# Side-chain swaps in a minibinder against a bacterial acylphosphatase

The target was a bacterial acylphosphatase, a small enzyme that hydrolyses acyl phosphates.

Target sequence: MAIKKKTVKVSHRAHVFYAGRVQGVGFRYTAEKIALEIGLVGWVKNLPDNRVEIVCEGSAVQIQKFLEGIKTSFLGPYIKKVTCNWEKPIGQFKDFSVEFCC

Starting minibinder, 92 residues: SNIELKQLPGKGDIVEFKLRLKKKGKKVRIPIRFKTDKGKLILSEKTMKKIAEEIILKAKKPEDISKIVKKVIEKEYPDYKIKDIDFLLEPQ

Predicted structure:
């Protein structure tokens, strides 16, 4: 029974890598905001090789909306390459979090 | 000058604070998070105000914000190194 505003129905999983001038520009906070507005679960983090890595789960429509949201945000011009791998969903996430690099 | 928010409770070596400032006649809210190379760091109001003032005067691109934050904090707290700076730009 869904009586809350946020509904998480996991049918798809995307593993996404962003390359370019993507660190130090507010990428992770922006991705978190977009994911939470859509209702996705997963995480975002900076990689040591200067990429940003995202794992997100939700419906295919939600994930596609998230990817378009990042592309059309102020982040778009900083992104040189996007790699998106669709994977079998795990269903283990309860929220969307920002992780800090070690 | 016009700092409206204070440092939030952190988690270990993660520091979070919020700035509210006026730029080009519009109010802008900027939550900022970063990691230190050692334990807890508590920013003075003076330091947060200096960051806000330098952002108003000097920041033209998003990456300038990260550079200003690093520069001001490491100058005011020379025993600390900060990294992994993240922020959000929200027009009001």
């Amino acid at each position: 029974m869904a009586i809350k505003k946020k509904t998480v129905k996991v049918s798809h999983r995307a593993h996404v890598f962003y390359a370019g001038r993507v660190q130090g520009v507010g990428f992770r906070y922006t991705a978190e905001k977009i994911a939470l507005e859509i209702g996705l679960v997963g995480w975002v983090k900076n990689l040591p090789d200067n990429r940003v890595e995202i794992v997100c789960e939700g419906s295919a429509v939600q994930i596609q909306k998230f990817l378009e949201g990042i592309k059309t945000s102020f982040l778009g011009p900083y992104i040189k390459k996007v790699t998106c791998n669709w994977e079998k969903p795990i269903g283990q996430f309860k929220d969307f979090s920002v992780e800090f690099c070690c | 000058s016009n700092i409206e928010l204070k440092q939030l409770p952190g988690k270990g070596d993660i520091v979070e604070f919020k700035l509210r400032l006026k730029k080009k006649g519009k109010k802008v809210r900027i939550p900022i998070r970063f990691k230190t190379d050692k334990g807890k760091l508590i920013l003075s109001e003076k330091t947060m105000k200096k960051i806000a003032e330098e952002i108003i005067l000097k920041a033209k691109k998003p990456e300038d914000i990260s550079k200003i934050v690093k520069k001001v904090i490491e100058k005011e707290y020379p025993d600390y190194k900060i990294k992994d700076i993240d922020f959000l730009l929200e027009p009001q």

The site on the target comprised helical residues F27 to T30, E32, K33 and Y78, strand residues N46 and V98, loop residues R21, G24 to G26 and F74, and the tail from E99 to C102.

Every structure and binding change described here was predicted by a computational model, and none was observed experimentally. Each design was compared with the parent sequence, meaning the best one up to that point.

## 1. E90I

The sequence containing E90I was predicted to bind the target more loosely. Binder E90, on strand 4, had only grazed target K33, yet with isoleucine the complex could not be modelled reliably. Losing a negative charge near that lysine may have mattered. The swap was dropped.

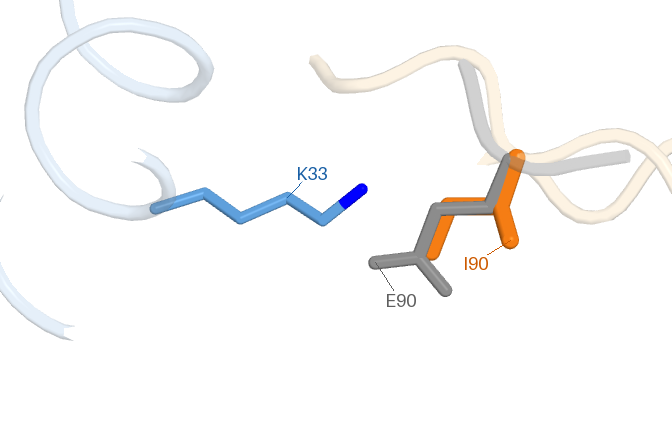
E90I beside target K33, with the old side chain in gray, the new one in orange and the target in blue. The close-ups each come from a single predicted structure, whose polar contacts are dashed; the description keeps to bonds found in a majority of the models.

## 2. R33K and K83E

Tried R33K with K83E; binding held steady, per model. On strand 3, binder R33 had formed a salt bridge with target E32 and rested against Y29, V98 and F100. Lysine kept the two aromatic contacts and hydrogen-bonded to target Y29, but lost E32 and V98. On strand 4, binder E83 gave up the lysine's hydrogen bond to the target C102 backbone. The lost contacts seemed dispensable or compensated, and the parent sequence stayed.

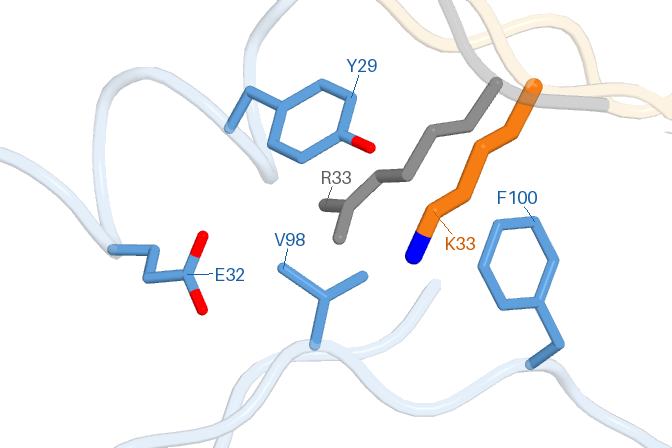
R33K with target Y29, E32, V98 and F100.

## 3. D86P

The D86P variant probably bound less strongly, by the model's estimate, and was set aside. Binder D86, on strand 4, had lain against target R28 and Y29, pairing with the arginine's charge and hydrogen-bonding to the tyrosine's backbone. The variant had no dependable pose. Proline's side chain can make neither polar contact, and it may also have bent the strand.

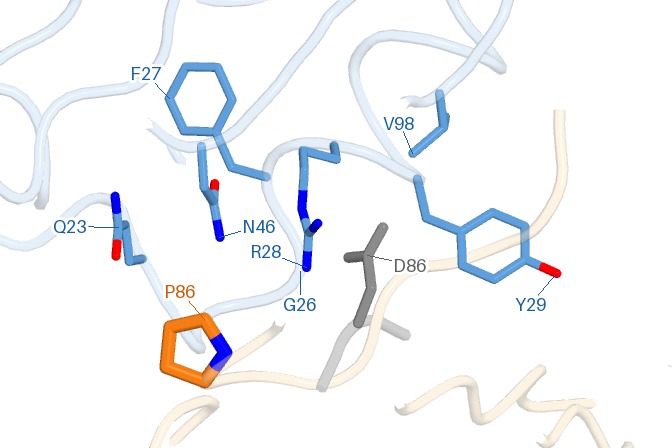
D86P laid onto the parent pose, near target G26, F27, R28 and Y29.

## 4. D86E and L88M

Two changes were made to the binder: D86E and L88M. The predicted outcome for binding was a decline, and neither was kept. Binder L88, also on strand 4, had sat against target Y29, T30 and K33, while D86 engaged target R28 and Y29. Both replacements were longer and more flexible, but the resulting placement was too uncertain to show which was responsible.

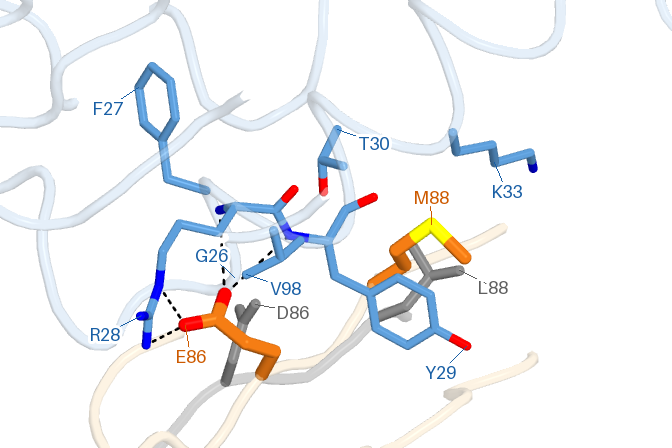
D86E and L88M with target R28, Y29, T30 and K33.

## 5. D84W

Adding D84W to the binder was expected to weaken binding. Binder D84, on strand 4, had made a salt bridge and a backbone hydrogen bond with target R28, hydrogen-bonded to N46 and the C101 backbone, and touched F100. No trustworthy pose emerged with tryptophan, whose large neutral ring plausibly fitted this polar junction poorly. The parent sequence stood.

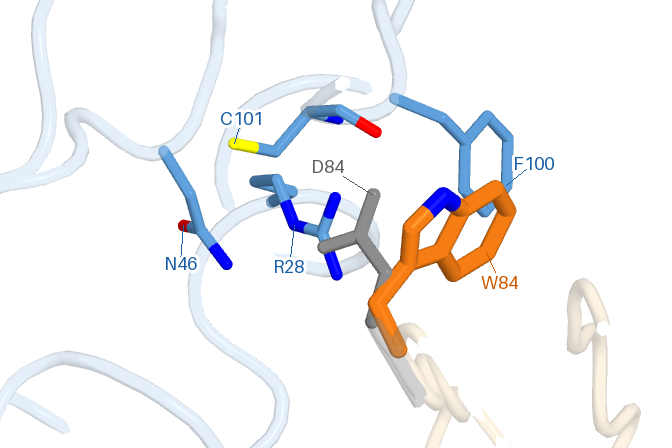
D84W laid onto the parent pose, among target R28, N46, F100 and C101.

## 6. D84Y and F87K

The sequence containing D84Y and F87K was computed to bind more loosely and was discarded. Tyrosine removed a charge partner of target R28, while lysine replaced the strand 4 ring that had covered target V25 and G26. Either loss could have hurt, and the binder could not be positioned with confidence.

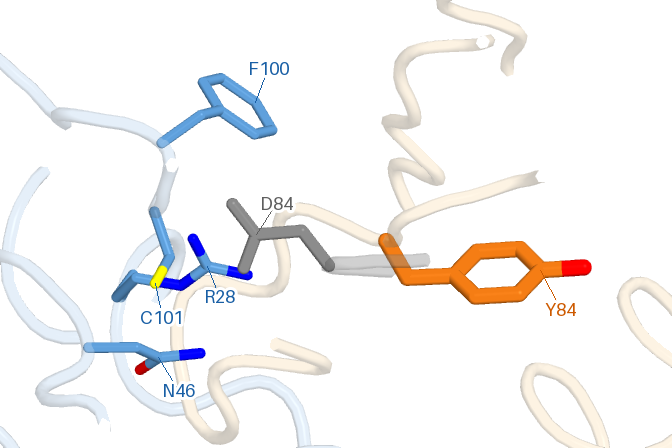
D84Y superimposed on the parent pose, with target R28, N46, F100 and C101.

## 7. D86Y

Tried D86Y; binding dropped, per model, and the swap was not kept. No reliable arrangement replaced the aspartate's contacts with target R28 and Y29. Together with the proline result, this suggested that binder position 86 suited a short side chain able to hydrogen-bond to the target backbone.

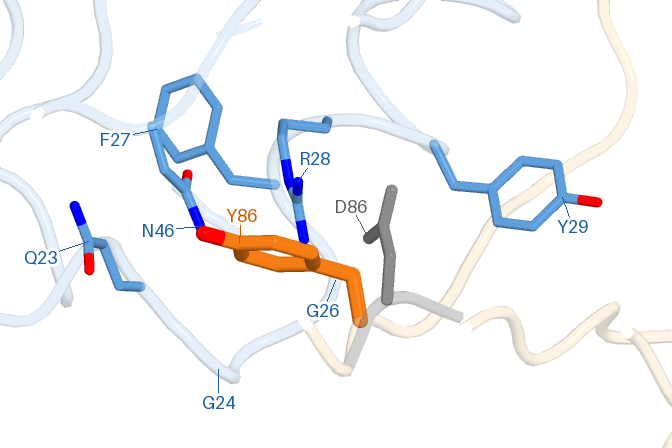
D86Y laid onto the parent pose, near target G26, F27, R28 and Y29.

## 8. P31D

The P31D variant probably bound far more strongly, according to the model. Binder position 31, on strand 3, leaned on target Y29 both before and after. Binder D86 gained contact with target F100, while binder D84 lost its backbone hydrogen bond to target R28 and its bond to N46. These shifts did not explain so large a gain. Proline lacks the amide hydrogen used in strand pairing, so removing it may have steadied the sheet. This design became the parent sequence.

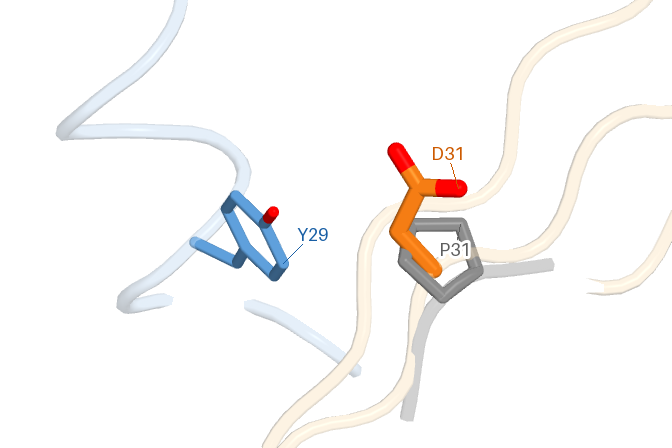
P31D beside target Y29.

## 9. K83I and D86T

Two changes were made to strand 4: K83I and D86T. The predicted outcome was a large improvement, and both were carried forward. Binder K83 had by now only brushed target C101, whereas isoleucine settled against both C101 and C102. Binder T86 preserved the aspartate's contacts with target R28, Y29 and F100, including the hydrogen bond to the Y29 backbone.

Elsewhere, binder R33 traded contact with target V98 for a hydrogen bond to Y29, and binder E63 came to rest on target Y78. Both new residues are beta-branched and favor strands, and isoleucine offered the cysteines a nonpolar surface. These features may have helped, but neither swap could be credited alone.

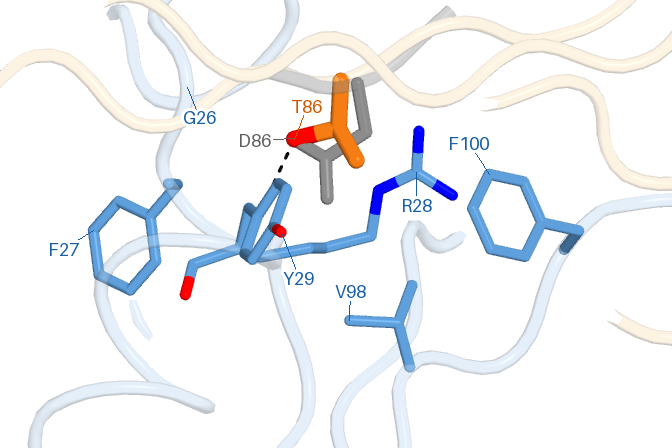
D86T with target R28, Y29, V98 and F100.

## 10. S66Q

Adding S66Q was expected to leave binding about the same. On helix 2, binder S66 had hydrogen-bonded to the target G24 backbone. Glutamine lay against that glycine instead, and binder E90 gained contact with target K33. The exchange appeared even, and serine stayed.

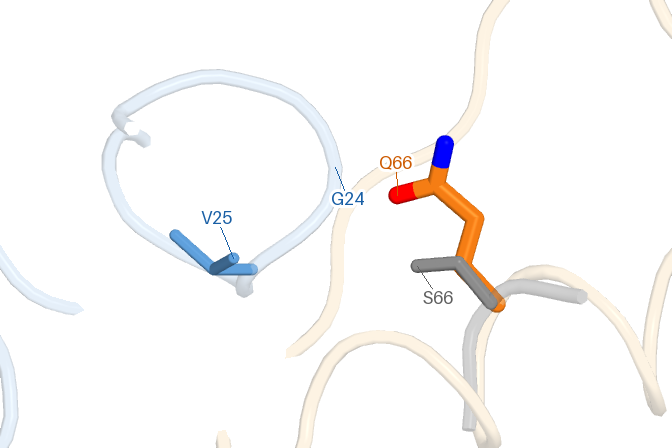
S66Q beside target G24 and V25.

## 11. P62F

The sequence containing P62F was predicted to bind with essentially unchanged tightness. Proline and phenylalanine at this helix 2 position met the same hydrophobic patch of target V25, F74 and Y78. Binder Q92 picked up target F74, while binder E63 stopped packing against target Y78. The larger ring brought no evident benefit and was not adopted.

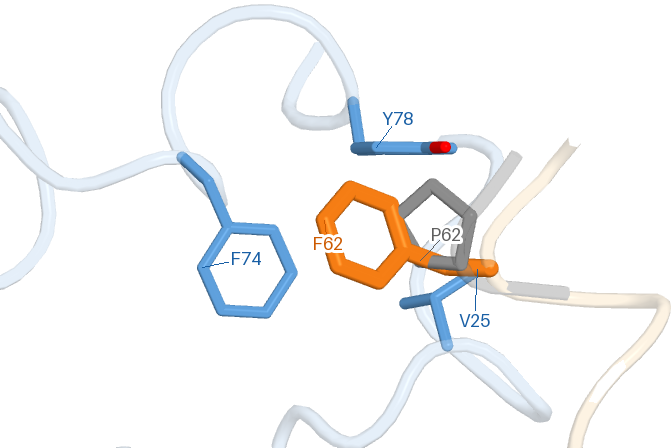
P62F with target V25, F74 and Y78.

## 12. L5Y

Tried L5Y; binding rose, per model, and the swap joined the parent sequence. Neither residue at this strand 1 position touched the target consistently. The only new feature was binder K61 approaching target R21, a like-charge pairing that could not explain the gain. An indirect effect on the binder's fold was possible.

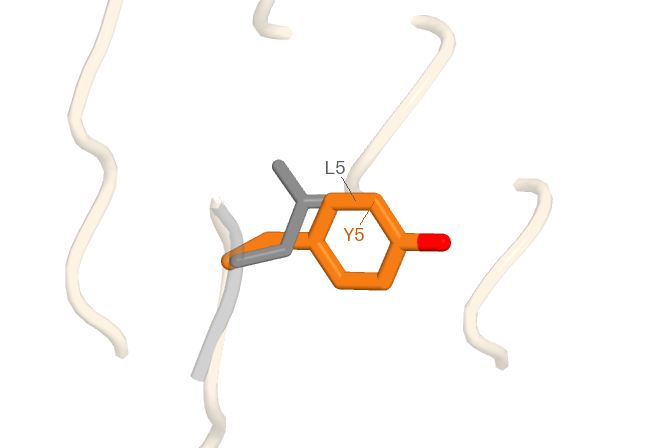
L5Y, with no target residue close enough to be drawn.

## 13. L88M

The L88M variant probably bound less strongly, as modelled. Methionine retained leucine's contacts with target Y29 and K33, but binder S66 lost its hydrogen bond to target G24. Leucine's more compact, less flexible shape may have seated the strand better on the target helix, and it was retained.

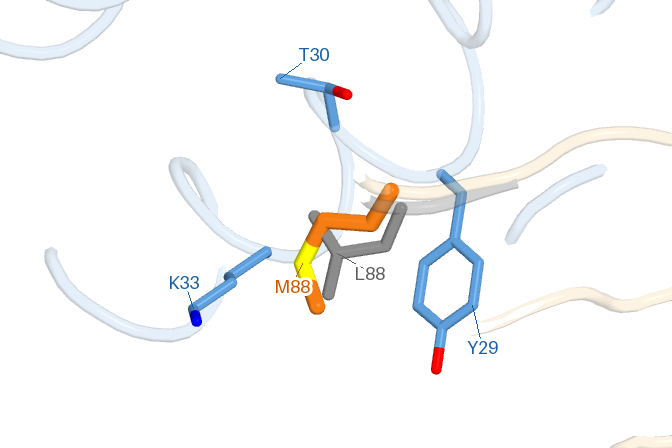
L88M with target Y29, T30 and K33.

## 14. E16L and F87N

Two changes were made to the binder: E16L and F87N. The computed outcome was a steep decline, and both were rejected. On strand 2, leucine lost the glutamate's hydrogen bond to target Y29 and scarcely reached that ring. Binder N87 only skimmed target G26, Y29 and T30, where phenylalanine had covered V25 and G26. Hydrogen bonds from binder R33 to target Y29 and from binder S66 to target G24 also disappeared. Polar and nonpolar losses came together, so their shares remained unknown.

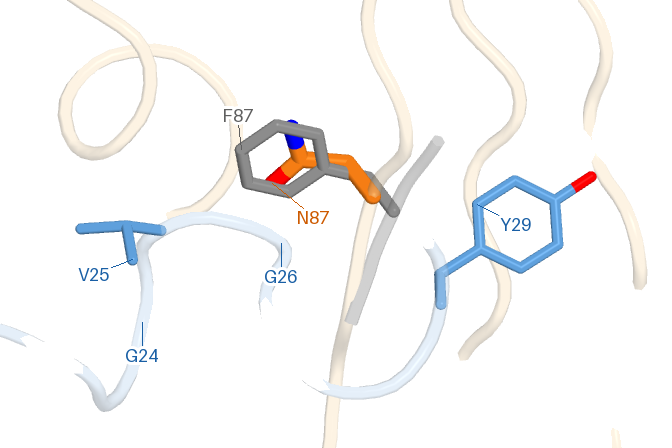
F87N with target G24, V25, G26 and Y29.

## 15. I83F

Adding I83F was expected to make binding much weaker, so isoleucine stayed. Phenylalanine still met target C101 and C102. Binder K35 even gained target F100, and binder D84 recovered its backbone hydrogen bond to target R28. The contacts did not account for the drop, though the ring may have been too bulky beside the target's tail.

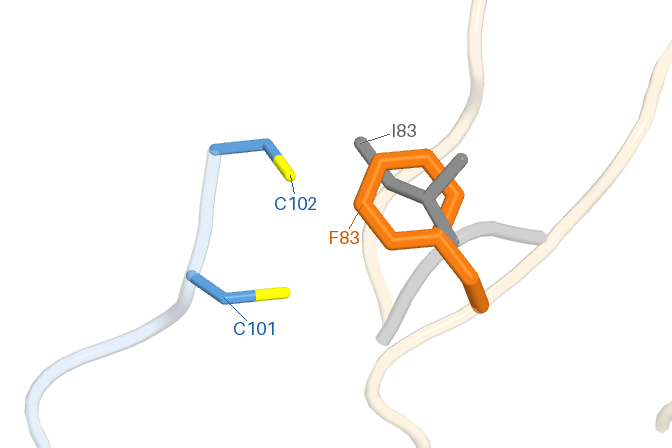
I83F beside target C101 and C102.

## 16. I83L

The sequence containing I83L was predicted to bind about as tightly as the parent sequence, which was kept. Leucine held on to target C102 but lost C101. A medium-sized aliphatic side chain therefore seemed sufficient here, with or without beta-branching.

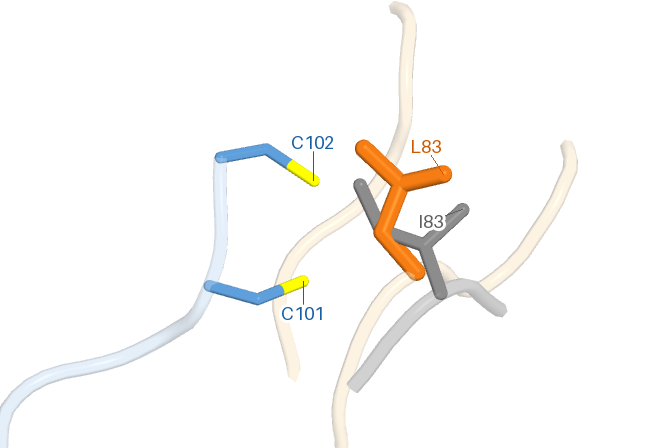
I83L beside target C101 and C102.

## 17. P62L

Tried P62L; binding held steady, per model. In this parent sequence, binder P62 touched target F74 and Y78, and leucine also reached V25. Binder K61 moved away from target R21, but binder E63 lost both its hydrogen bond and its packing with target Y78. These effects may have cancelled, and proline remained.

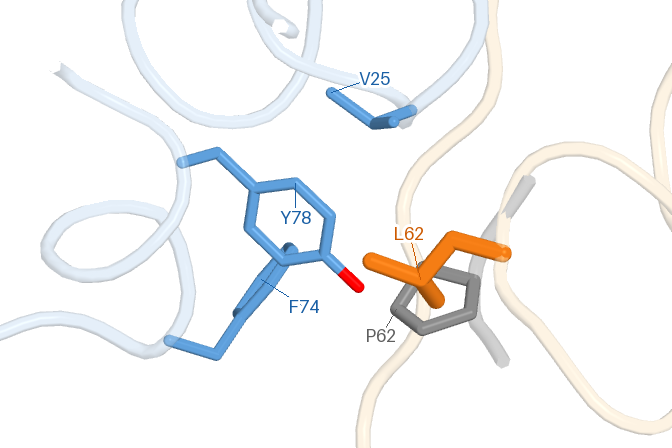
P62L with target V25, F74 and Y78.

## The best design and what the predictions favored

Design 12 was the best overall, carrying L5Y, P31D, K83I and D86T. It was predicted to bind far better than the start, with a confidently modelled interface.

Final sequence: SNIEYKQLPGKGDIVEFKLRLKKKGKKVRIDIRFKTDKGKLILSEKTMKKIAEEIILKAKKPEDISKIVKKVIEKEYPDYKIIDITFLLEPQ

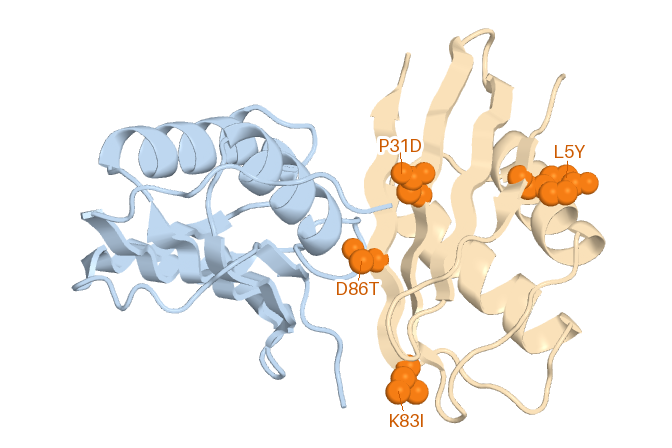
The whole final complex, with the target in pale blue, the binder in pale orange and side chains that differ from the start as orange spheres.

The predictions favored an interface carried by binder strand 4. They preferred isoleucine or leucine at 83 against the target's terminal cysteines, aspartate at 84 opposite target R28, and a short hydrogen-bonding residue such as threonine at 86 by the target Y29 backbone. Further along, the best design held phenylalanine at 87 over target V25 and G26, leucine at 88 against target Y29 and K33, and glutamate at 90 paired with that lysine.

Binder E16, D31 and R33 surrounded target Y29, with aspartate strongly preferred to proline at 31. Tyrosine was favored at binder position 5, away from the interface, while positions 62 and 66 tolerated the alternatives tried. The predictions argued against proline at binder 31 or 86, aromatic bulk at 83, 84 or 86, methionine at 88, isoleucine at 90, and giving up binder E16 and F87 together.